Researcher: The target is ferrous iron transport protein A from Verrucomicrobiales: MPPALADHRDSGNAMTLNQVKAGCDVQIRVLSGPSCDRLRDLGFCEELRIRKISDGRNLICSICGTRMAISRELADQVFVCPVG

The starting antibody Fv, numbered sequentially along its heavy (H:) and light (L:) chains, is: VH: EVQLVESGAEVKKPGASVKVSCKASGYNFNEYFMHWVRQAPGQRLEWMGWIIPLQGHAKYSQKFQDRVTITRDTSASTAYMELSSLRSEDTAIYYCARNPDYDDNDYSNHPGPVLGYWGQGTLVTVSS VL: QSALTQPASVSGSPGQSITISCTGTSSDVGDLNFVSWFQQHPGKAPKLMLYDDSKRASGVSSRFSGSKSGNTASLTISGLQAEDEADYYCSSSIDGTDVVFGGGTKLTVL

Computed backbone of the complex, before any changes:
């Protein structure tokens, strides 16, 4: 059930990795978009925790102890929720 | 303390398969990529692929993608690498490796994997 | 997959400094593909010495230092000791998660 994508007021948790503030930890809820296979090849999979490091022209994040740079177009296909 | 302990040496004939295990301890197995790297005698290190243990998703080097399968058993904290259709040039030491611990206060840019912990290596000999 | 180029061998005397180079294409070394360095003694697994071009791994002596200029990374070992005799490999990433290694450099301490 994807309620976070269907209810933008009560879900509270529907946001993309682009919308996360640097320094925050989030969990991947769903990948949605034309580049999902590429995102999985970079290690972006549901349930994984990500720490967003910085917001330059490329988004820098940490996933499974590996730091990565991805385009903002790719980051808009990664839907996350805060973990604390 | 992080430890990666691999299975024992194997001798195989061409055309067979081999499955090497890597048992992890001293950390949460699900939280880190596990990589496989091999080294033929006198040759450079070759990256074979990785797995995300929590999900079971694996990615393979293009050289090996048709013959390698990387899996894990999360209840045993163990990763596996299986290489099929063995040839004599597959004779090598096979290593598992994990990235180092992330420092919470260090946000320097580390694009890509850093292989900080290594198993002891498993010699696989393929001879006709 | 792209190779990183290292000299086949280097040598030095105890107490000297030596430098091992690692050269790739400008996108492999000079951009977001940061370099790691590994030491490997005969019969042993590789040991991570440096990562992120110049950061020392935990427990690694300050005699080991790293730098990068353009598309060439360098490992410098100062105060050379007999125990430093080993093979040294550089590595970088492709596409964020894939790893490529250099061909290795044999360091001989005379």
């Amino acid at each position: 059930m994807p309620p976070a994508l269907a209810d933008h007021r009560d879900s509270g948790n529907a946001m993309t990795l682009n919308q996360v503030k640097a320094g925050c930890d989030v969990q991947i809820r769903v990948l949605s978009g034309p580049s999902c296979d590429r995102l999985r090849d970079l290690g972006f999979c549901e349930e994984l925790r990500i720490r967003k490091i910085s917001d330059g022209r490329n988004l820098i994040c940490s996933i499974c102890g590996t730091r990565m740079a991805i385009s903002r177009e790719l980051a808009d296909q990664v839907f996350v929720c805060p973990v604390g | 303390e992080v430890q990666l302990v691999e299975s024992g040496a194997e001798v195989k004939k061409p055309g067979a398969s081999v499955k090497v295990s890597c048992k992890a301890s001293g950390y949460n197995f699900n939280e880190y990529f596990m990589h496989w790297v091999r080294q033929a005698p006198g040759q450079r290190l070759e990256w074979m692929g990785w797995i995300i243990p929590l999900q079971g998703h694996a990615k393979y080097s293009q050289k090996f993608q048709d013959r390698v399968t990387i899996t894990r058993d999360t209840s045993a904290s163990t990763a596996y690498m299986e290489l099929s259709s063995l040839r004599s040039e597959d004779t090598a030491i096979y290593y598992c490796a994990r990235n180092p611990d992330y420092d919470d206060n260090d946000y320097s840019n580390h694009p890509g994997p850093v292989l900080g912990y290594w198993g002891q290596g498993t010699l696989v000999t393929v001879s006709s | 997959q792209s190779a990183l180029t290292q000299p086949a061998s280097v040598s030095g005397s105890p107490g000297q400094s030596i430098t091992i180079s690692c050269t790739g294409t400008s996108s492999d070394v000079g951009d977001l593909n940061f370099v790691s360095w590994f030491q490997q003694h005969p019969g042993k697994a590789p040991k991570l010495m440096l990562y992120d071009d110049s950061k020392r791994a935990s427990g690694v002596s300050s005699r080991f230092s790293g730098s990068k200029s353009g598309n060439t990374a360098s490992l410098t070992i100062s105060g050379l000791q007999a125990e430093d005799e080993a093979d040294y490999y550089c590595s970088s990433s492709i596409d964020g998660t894939d790893v490529v290694f250099g061909g290795g450099t044999k360091l001989t301490v005379l």

Modeller: All structures and binding effects here are predictions from computer-built interfaces, not measurements.

Researcher: What does H:Tyr102Phe in CDR-H3 do?

Modeller: Predicted binding is stronger, and this mutant becomes the incumbent. The tyrosine packs against target Arg67, while phenylalanine, lacking the hydroxyl, only grazes Arg67 and Gly65. H:Asn99 also loses its hydrogen bond to the backbone of target Cys64, so the contacts don't explain the gain.

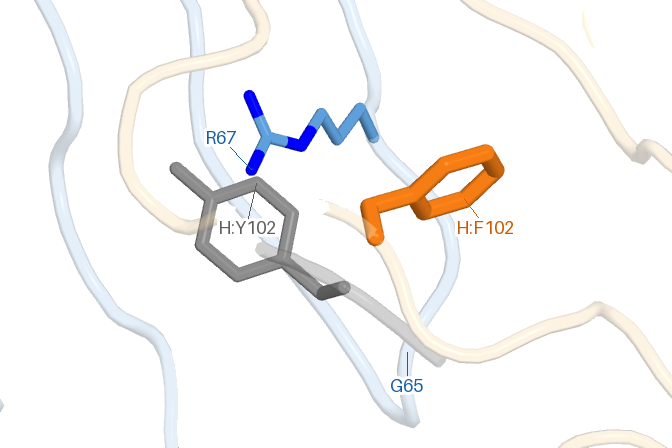
H:Tyr102Phe near target Gly65 and Arg67, with the old side chain gray, the new one orange and target residues blue. In every panel, a dashed line is a polar contact in that particular model; the text counts only contacts that most of the models share.

Researcher: Keeping that edit, what about H:Gly112Phe in the same loop?

Modeller: It is predicted to be severely damaging. The glycine makes a backbone-to-backbone hydrogen bond with Arg67, on a target strand, and the mutant has no reliable placement. Such a close approach of main chains may leave little room for a side chain.

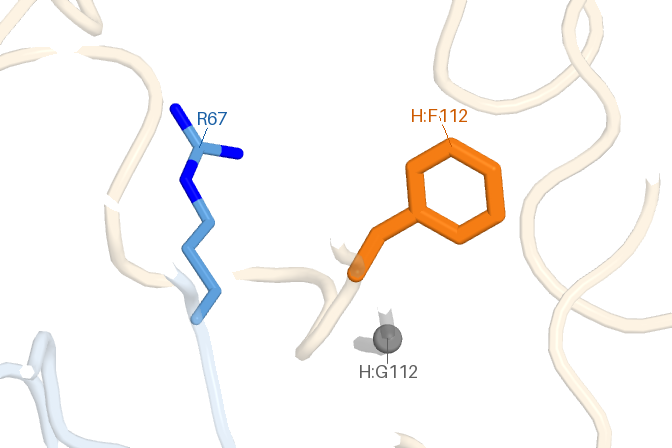
H:Gly112Phe beside target Arg67.

Researcher: How does H:Trp50Gln in CDR-H2 fare?

Modeller: The mutant is less likely to bind, by the model. Tryptophan lies against target Asp41 and Gly43, whereas glutamine hydrogen-bonds to the Asp41 backbone. H:His57 gains a hydrogen bond to Asp41 but leaves target Cys45, and H:Phe102 settles against target Gly65. The added contacts apparently can't replace the broad aromatic surface.

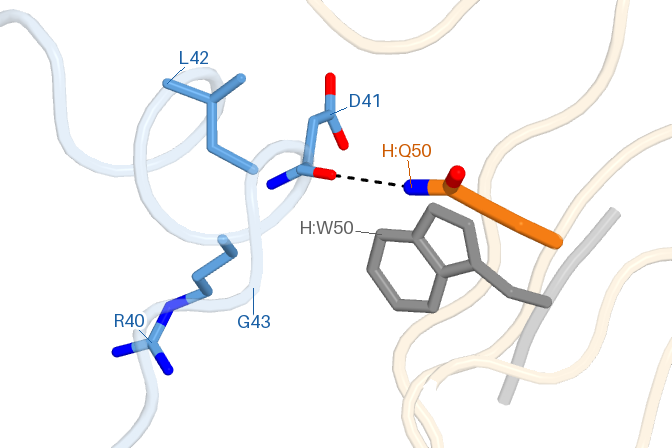
H:Trp50Gln with target Arg40, Asp41, Leu42 and Gly43.

Researcher: And H:Asn99Gln together with H:Asn109Asp, both in CDR-H3?

Modeller: Predicted binding is much weaker, and the model can't settle on an arrangement. In the incumbent, H:Asn99 rests on target Gly65 and hydrogen-bonds to its backbone, while H:Asn109 just brushes target Ile60. A longer amide could overshoot that bond, or a negative charge could sit badly near isoleucine. The pair doesn't separate these possibilities.

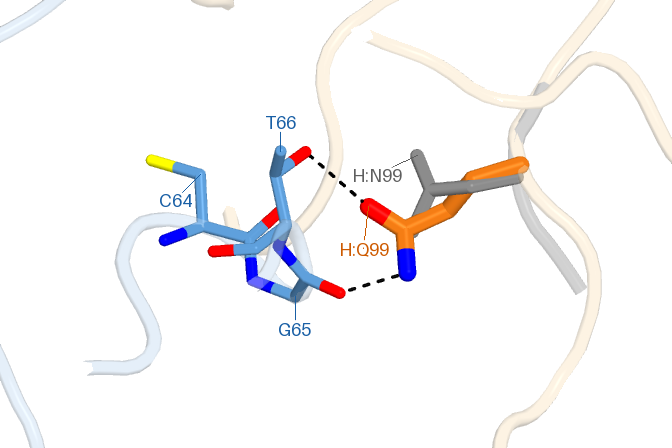
H:Asn99Gln near target Cys64, Gly65 and Thr66.

Researcher: What happens with H:Phe33Val in CDR-H1?

Modeller: By the model, it is far less likely to bind. The phenylalanine ring sits against Cys64 in a target loop, and with valine no dependable complex emerges. Valine is hydrophobic too, so the missing reach or flat ring face is probably what matters.

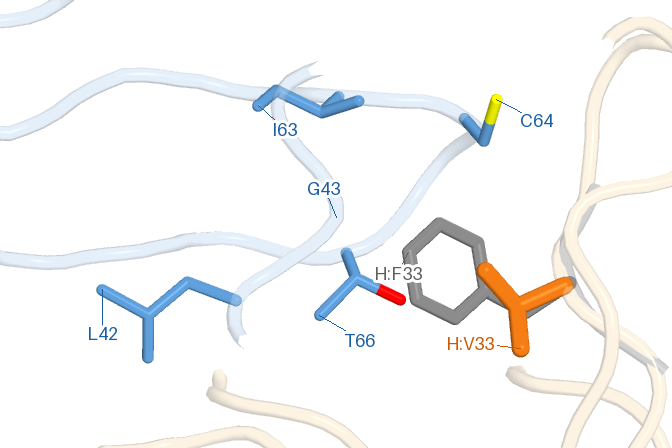
H:Phe33Val overlaid on the incumbent's pose, near target Gly43, Ile63, Cys64 and Thr66.

Researcher: Take H:Leu54Thr in CDR-H2 with H:Asp103Leu in CDR-H3.

Modeller: That pair is predicted to be very damaging and leaves the docking uncertain. H:Leu54 makes a hydrophobic contact with target Leu48, while H:Asp103 has no consistent partner. Shorter, more polar threonine may fit Leu48 poorly, though the other edit could also disturb its loop.

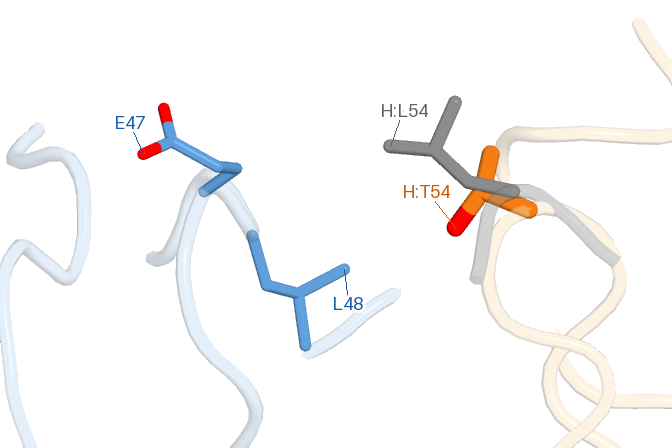
H:Leu54Thr beside target Glu47 and Leu48.

Researcher: What of H:Ile52Leu in CDR-H2 plus H:Pro113Arg in CDR-H3?

Modeller: Predicted binding is far weaker, with no trustworthy structure. H:Ile52 nestles against target Gly43 and Leu48, and H:Pro113 lightly touches target Thr66. Leucine branches differently from isoleucine, and removing proline loosens a backbone, so either edit could be responsible.

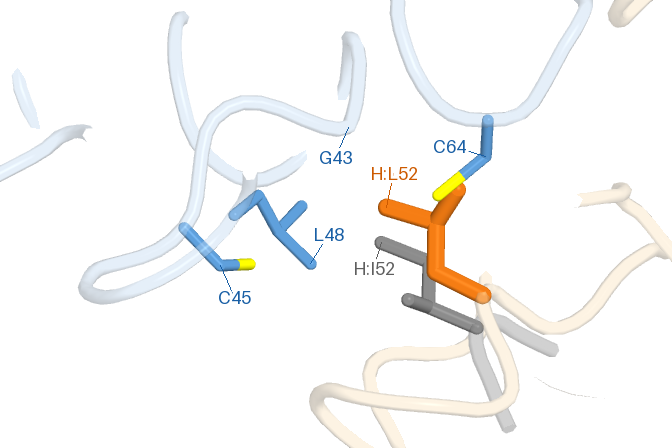
H:Ile52Leu overlaid on the incumbent's pose, among target Gly43, Cys45, Leu48 and Cys64.

Researcher: Does H:Asp104Asn in CDR-H3 change anything?

Modeller: It is predicted to be tolerated, with essentially no change, and the incumbent stays. Aspartate has no lasting target contact. Asparagine leans on target Arg51, and H:Leu54 picks up target Glu47, without evident benefit. The negative charge here seems dispensable.

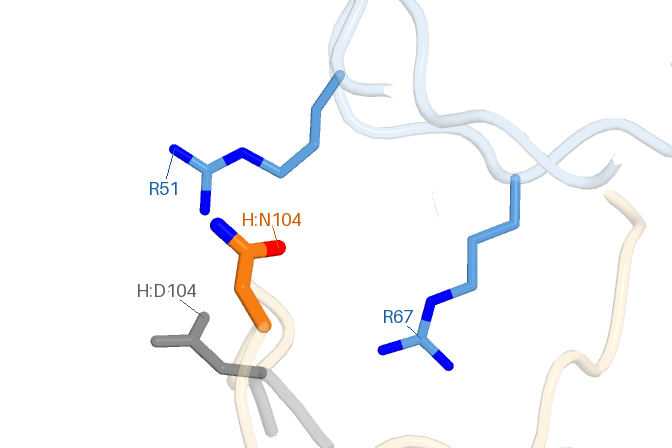
H:Asp104Asn with target Arg51 and Arg67.

Researcher: Back at an earlier position, what does H:Gly112Glu give?

Modeller: Weaker predicted binding, though the drop is smaller than with phenylalanine. Glutamate might seem a partner for target Arg67, but the model gives no firm placement to support that. Both replacements suggest that glycine's small size or backbone freedom enables its hydrogen bond to Arg67.

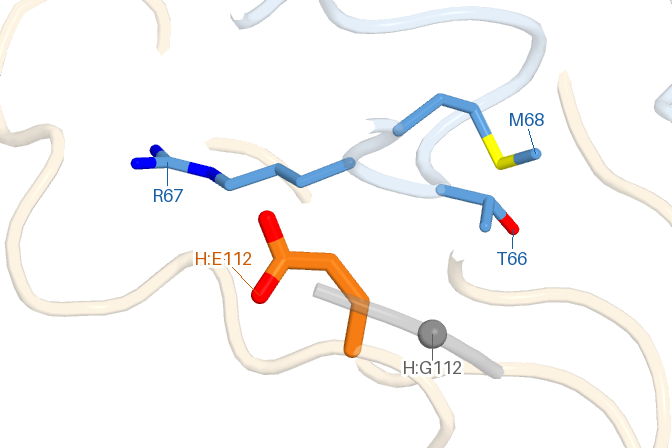
H:Gly112Glu overlaid on the incumbent's pose, beside target Thr66, Arg67 and Met68.

Researcher: How about H:Asp106Trp, also in CDR-H3?

Modeller: This mutant is about as likely to bind as the incumbent, by the model, and isn't kept. The backbone hydrogen bond from H:Asp106 to target Arg67 disappears, tryptophan merely skims target Ile53, and H:Trp50 loses contact with target Asp41. Tolerating so different a side chain suggests that this position contributes little.

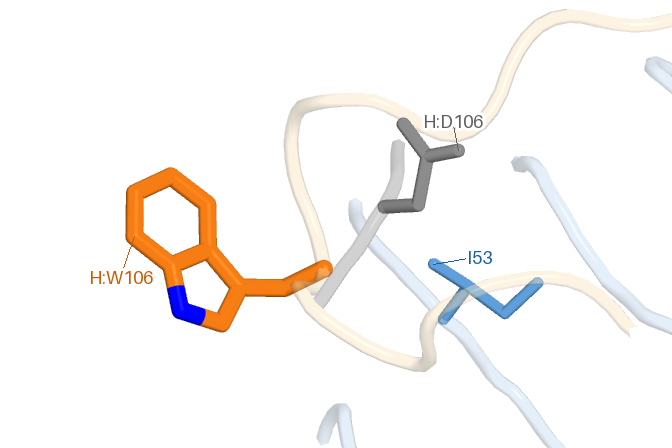
H:Asp106Trp near target Ile53, with the old binder overlaid on the new pose.

Researcher: What follows from H:Glu31Val in CDR-H1 with H:Lys59Asp in CDR-H2?

Modeller: Together they are predicted to be highly damaging, and the binding geometry becomes unclear. H:Glu31 only skirts target Cys64 and Gly65, but H:Lys59 lies against Asp41 on a target helix. Putting one aspartate beside another could cause repulsion, although that edit isn't tested alone.

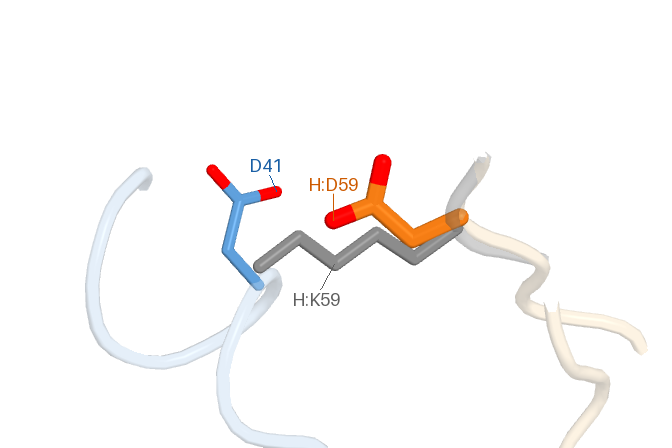
H:Lys59Asp overlaid on the incumbent's pose, next to target Asp41.

Researcher: And H:His57Leu by itself, in CDR-H2?

Modeller: The model makes this mutant much less likely to bind and can't place it reliably. Histidine hydrogen-bonds to the backbone of target Arg40 and packs against Arg40 and Cys45. Leucine's side chain offers bulk but no hydrogen bonding, so the site seems to need a polar group as well as a fit.

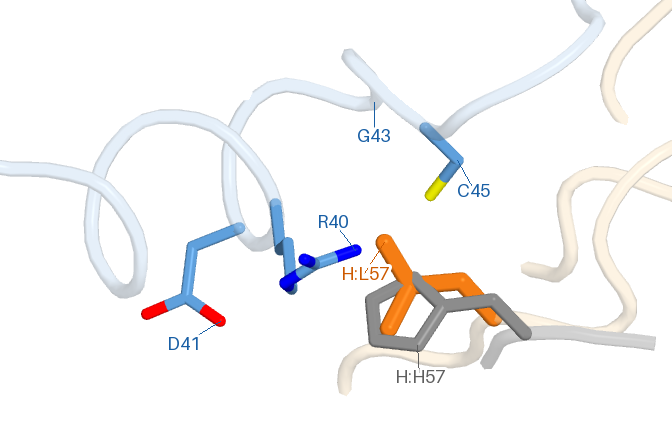
H:His57Leu overlaid on the incumbent's pose, with target Arg40, Asp41, Gly43 and Cys45.

Researcher: Consider H:Tyr32Val in CDR-H1 with H:Asp104Gly in CDR-H3.

Modeller: Predicted binding is weaker. Tyrosine covers target Gly65, whereas valine scarcely reaches target Cys64. The new glycine just grazes target Arg51, and H:Leu54 again gains target Glu47. Since H:Asp104 tolerates asparagine, the lost ring is a plausible cause, but glycine could also make CDR-H3 too flexible.

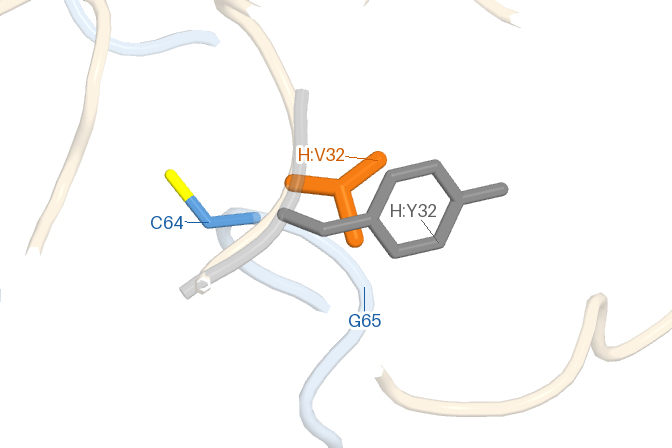
H:Tyr32Val near target Cys64 and Gly65.

Researcher: What about H:Pro111Val in CDR-H3 with L:Gly96Phe in CDR-L3?

Modeller: Predicted binding is much stronger, and both edits enter the incumbent. Proline only brushes target Arg67, while valine packs against target Ile60, Met68 and Ala69, a hydrophobic patch on the strands. L:Phe96, like the glycine before it, makes only glancing contact with Met68. H:His57 gains a hydrogen bond to target Asp41, and H:Trp50 loses target Gly43. The valine's packing is an appealing explanation, but the credit belongs to the pair.

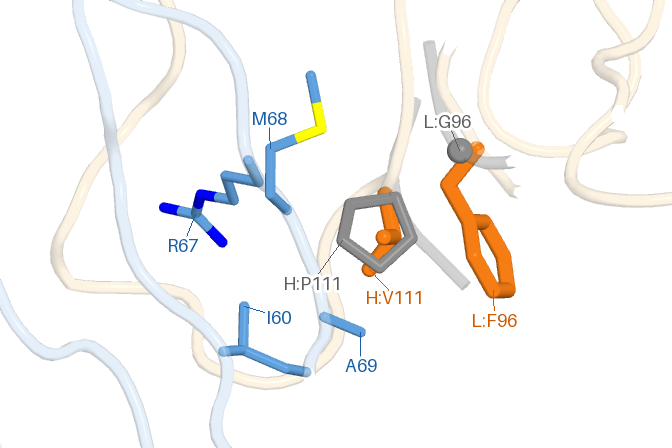
H:Pro111Val and L:Gly96Phe with target Ile60, Arg67, Met68 and Ala69.

Researcher: On that background, how does H:Pro100Arg in CDR-H3 do?

Modeller: It is predicted to be advantageous and joins the incumbent. Neither proline nor arginine does more than graze target Gly65. The new packing appears elsewhere: H:Phe33 on target Gly43, H:Ile52 on target Cys45 and H:Phe102 on target Arg67. The effect may be indirect, with a change in the loop letting other residues settle closer.

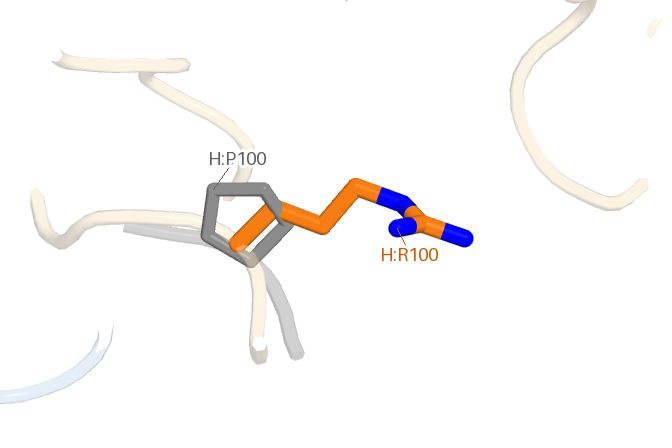
H:Pro100Arg, with no target residue close enough to be drawn.

Researcher: What comes of H:Leu54Trp in CDR-H2 with H:Pro113Gly in CDR-H3?

Modeller: The mutant is far less likely to bind, by the model, and its pose is unresolved. Tryptophan may be too bulky for leucine's place against target Leu48, while glycine removes proline's rigidity near target Thr66. Every edit at these two positions comes paired with another, so neither position's role is isolated.

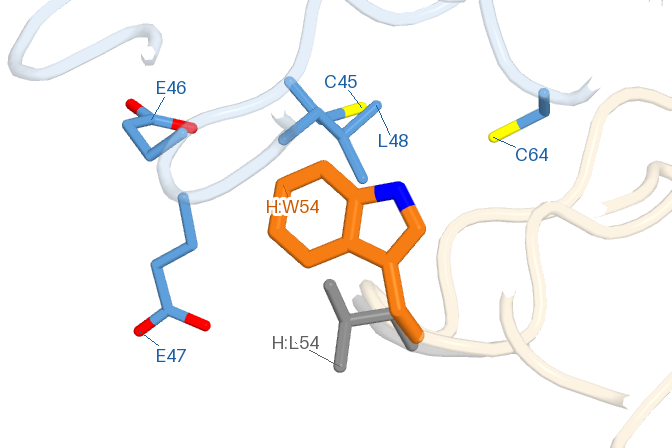
H:Leu54Trp overlaid on the incumbent's pose, near target Cys45, Glu46, Glu47 and Leu48.

Researcher: And H:Val111Asp in CDR-H3?

Modeller: Much weaker binding is predicted, with no convincing complex. In the incumbent, valine packs against target Arg67 and Met68. Burying a carboxylate beside methionine would probably be costly, even with arginine nearby. That fits a preference for nonpolar packing, which valine seems to supply better than proline.

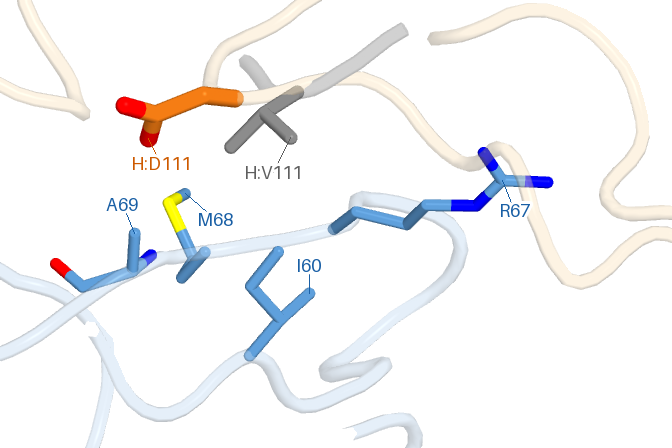
H:Val111Asp overlaid on the incumbent's pose, among target Ile60, Arg67, Met68 and Ala69.

Researcher: Which design comes out best overall?

Modeller: The one carrying H:Pro100Arg, H:Tyr102Phe, H:Pro111Val and L:Gly96Phe. Its predicted binding is much stronger than the starting design's, and its interface is modelled with confidence. Its sequence is: VH: EVQLVESGAEVKKPGASVKVSCKASGYNFNEYFMHWVRQAPGQRLEWMGWIIPLQGHAKYSQKFQDRVTITRDTSASTAYMELSSLRSEDTAIYYCARNRDFDDNDYSNHVGPVLGYWGQGTLVTVSS VL: QSALTQPASVSGSPGQSITISCTGTSSDVGDLNFVSWFQQHPGKAPKLMLYDDSKRASGVSSRFSGSKSGNTASLTISGLQAEDEADYYCSSSIDFTDVVFGGGTKLTVL

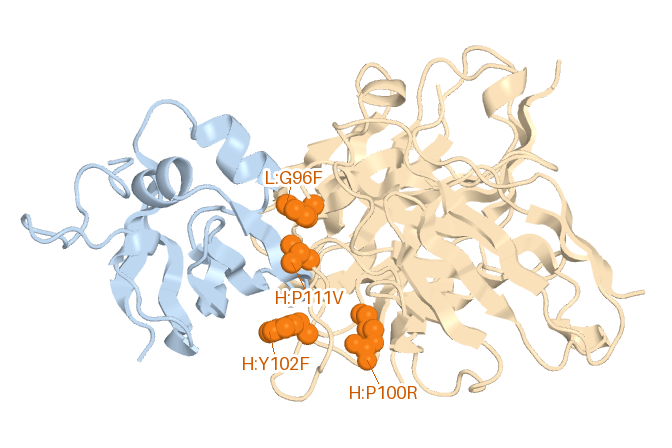
The final complex, with the target pale blue, the binder pale orange and side chains that differ from the start as orange spheres.

Researcher: So what does this target want from a binder?

Modeller: Along the target strand from Thr66 to Ala69, the predictions favor backbone hydrogen bonds flanked by nonpolar packing. H:Gly112 and the backbone of H:Ser108 bond to Arg67, and H:Phe102 lies against it. H:Val111 covers Arg67 and Met68, L:Phe96 meets Ala69, and L:Thr97 bridges Met68 and Leu42.

Around the target's Cys64 and Gly65 loop, they favor aromatic rings, above all H:Phe33, which also pairs its backbone with Cys64. H:Tyr32 and H:Asn99 rest on Gly65, with the asparagine now bonding to Thr66.

At the helix bearing target Arg40 and Asp41, the preference is for a broad ring at H:Trp50, a hydrogen-bonding side chain at H:His57 and probably a positive charge at H:Lys59. Nearby, medium-sized aliphatic residues at H:Ile52 and H:Leu54 appear to suit target Leu48, though that evidence comes only from paired edits.

H:Asp104 and H:Asp106 seem to have some latitude. The predictions argue against shrinking H:Phe33 or H:Trp50, making H:His57 nonpolar, adding a side chain at H:Gly112, or placing an acid at H:Val111 or, less certainly, opposite target Asp41.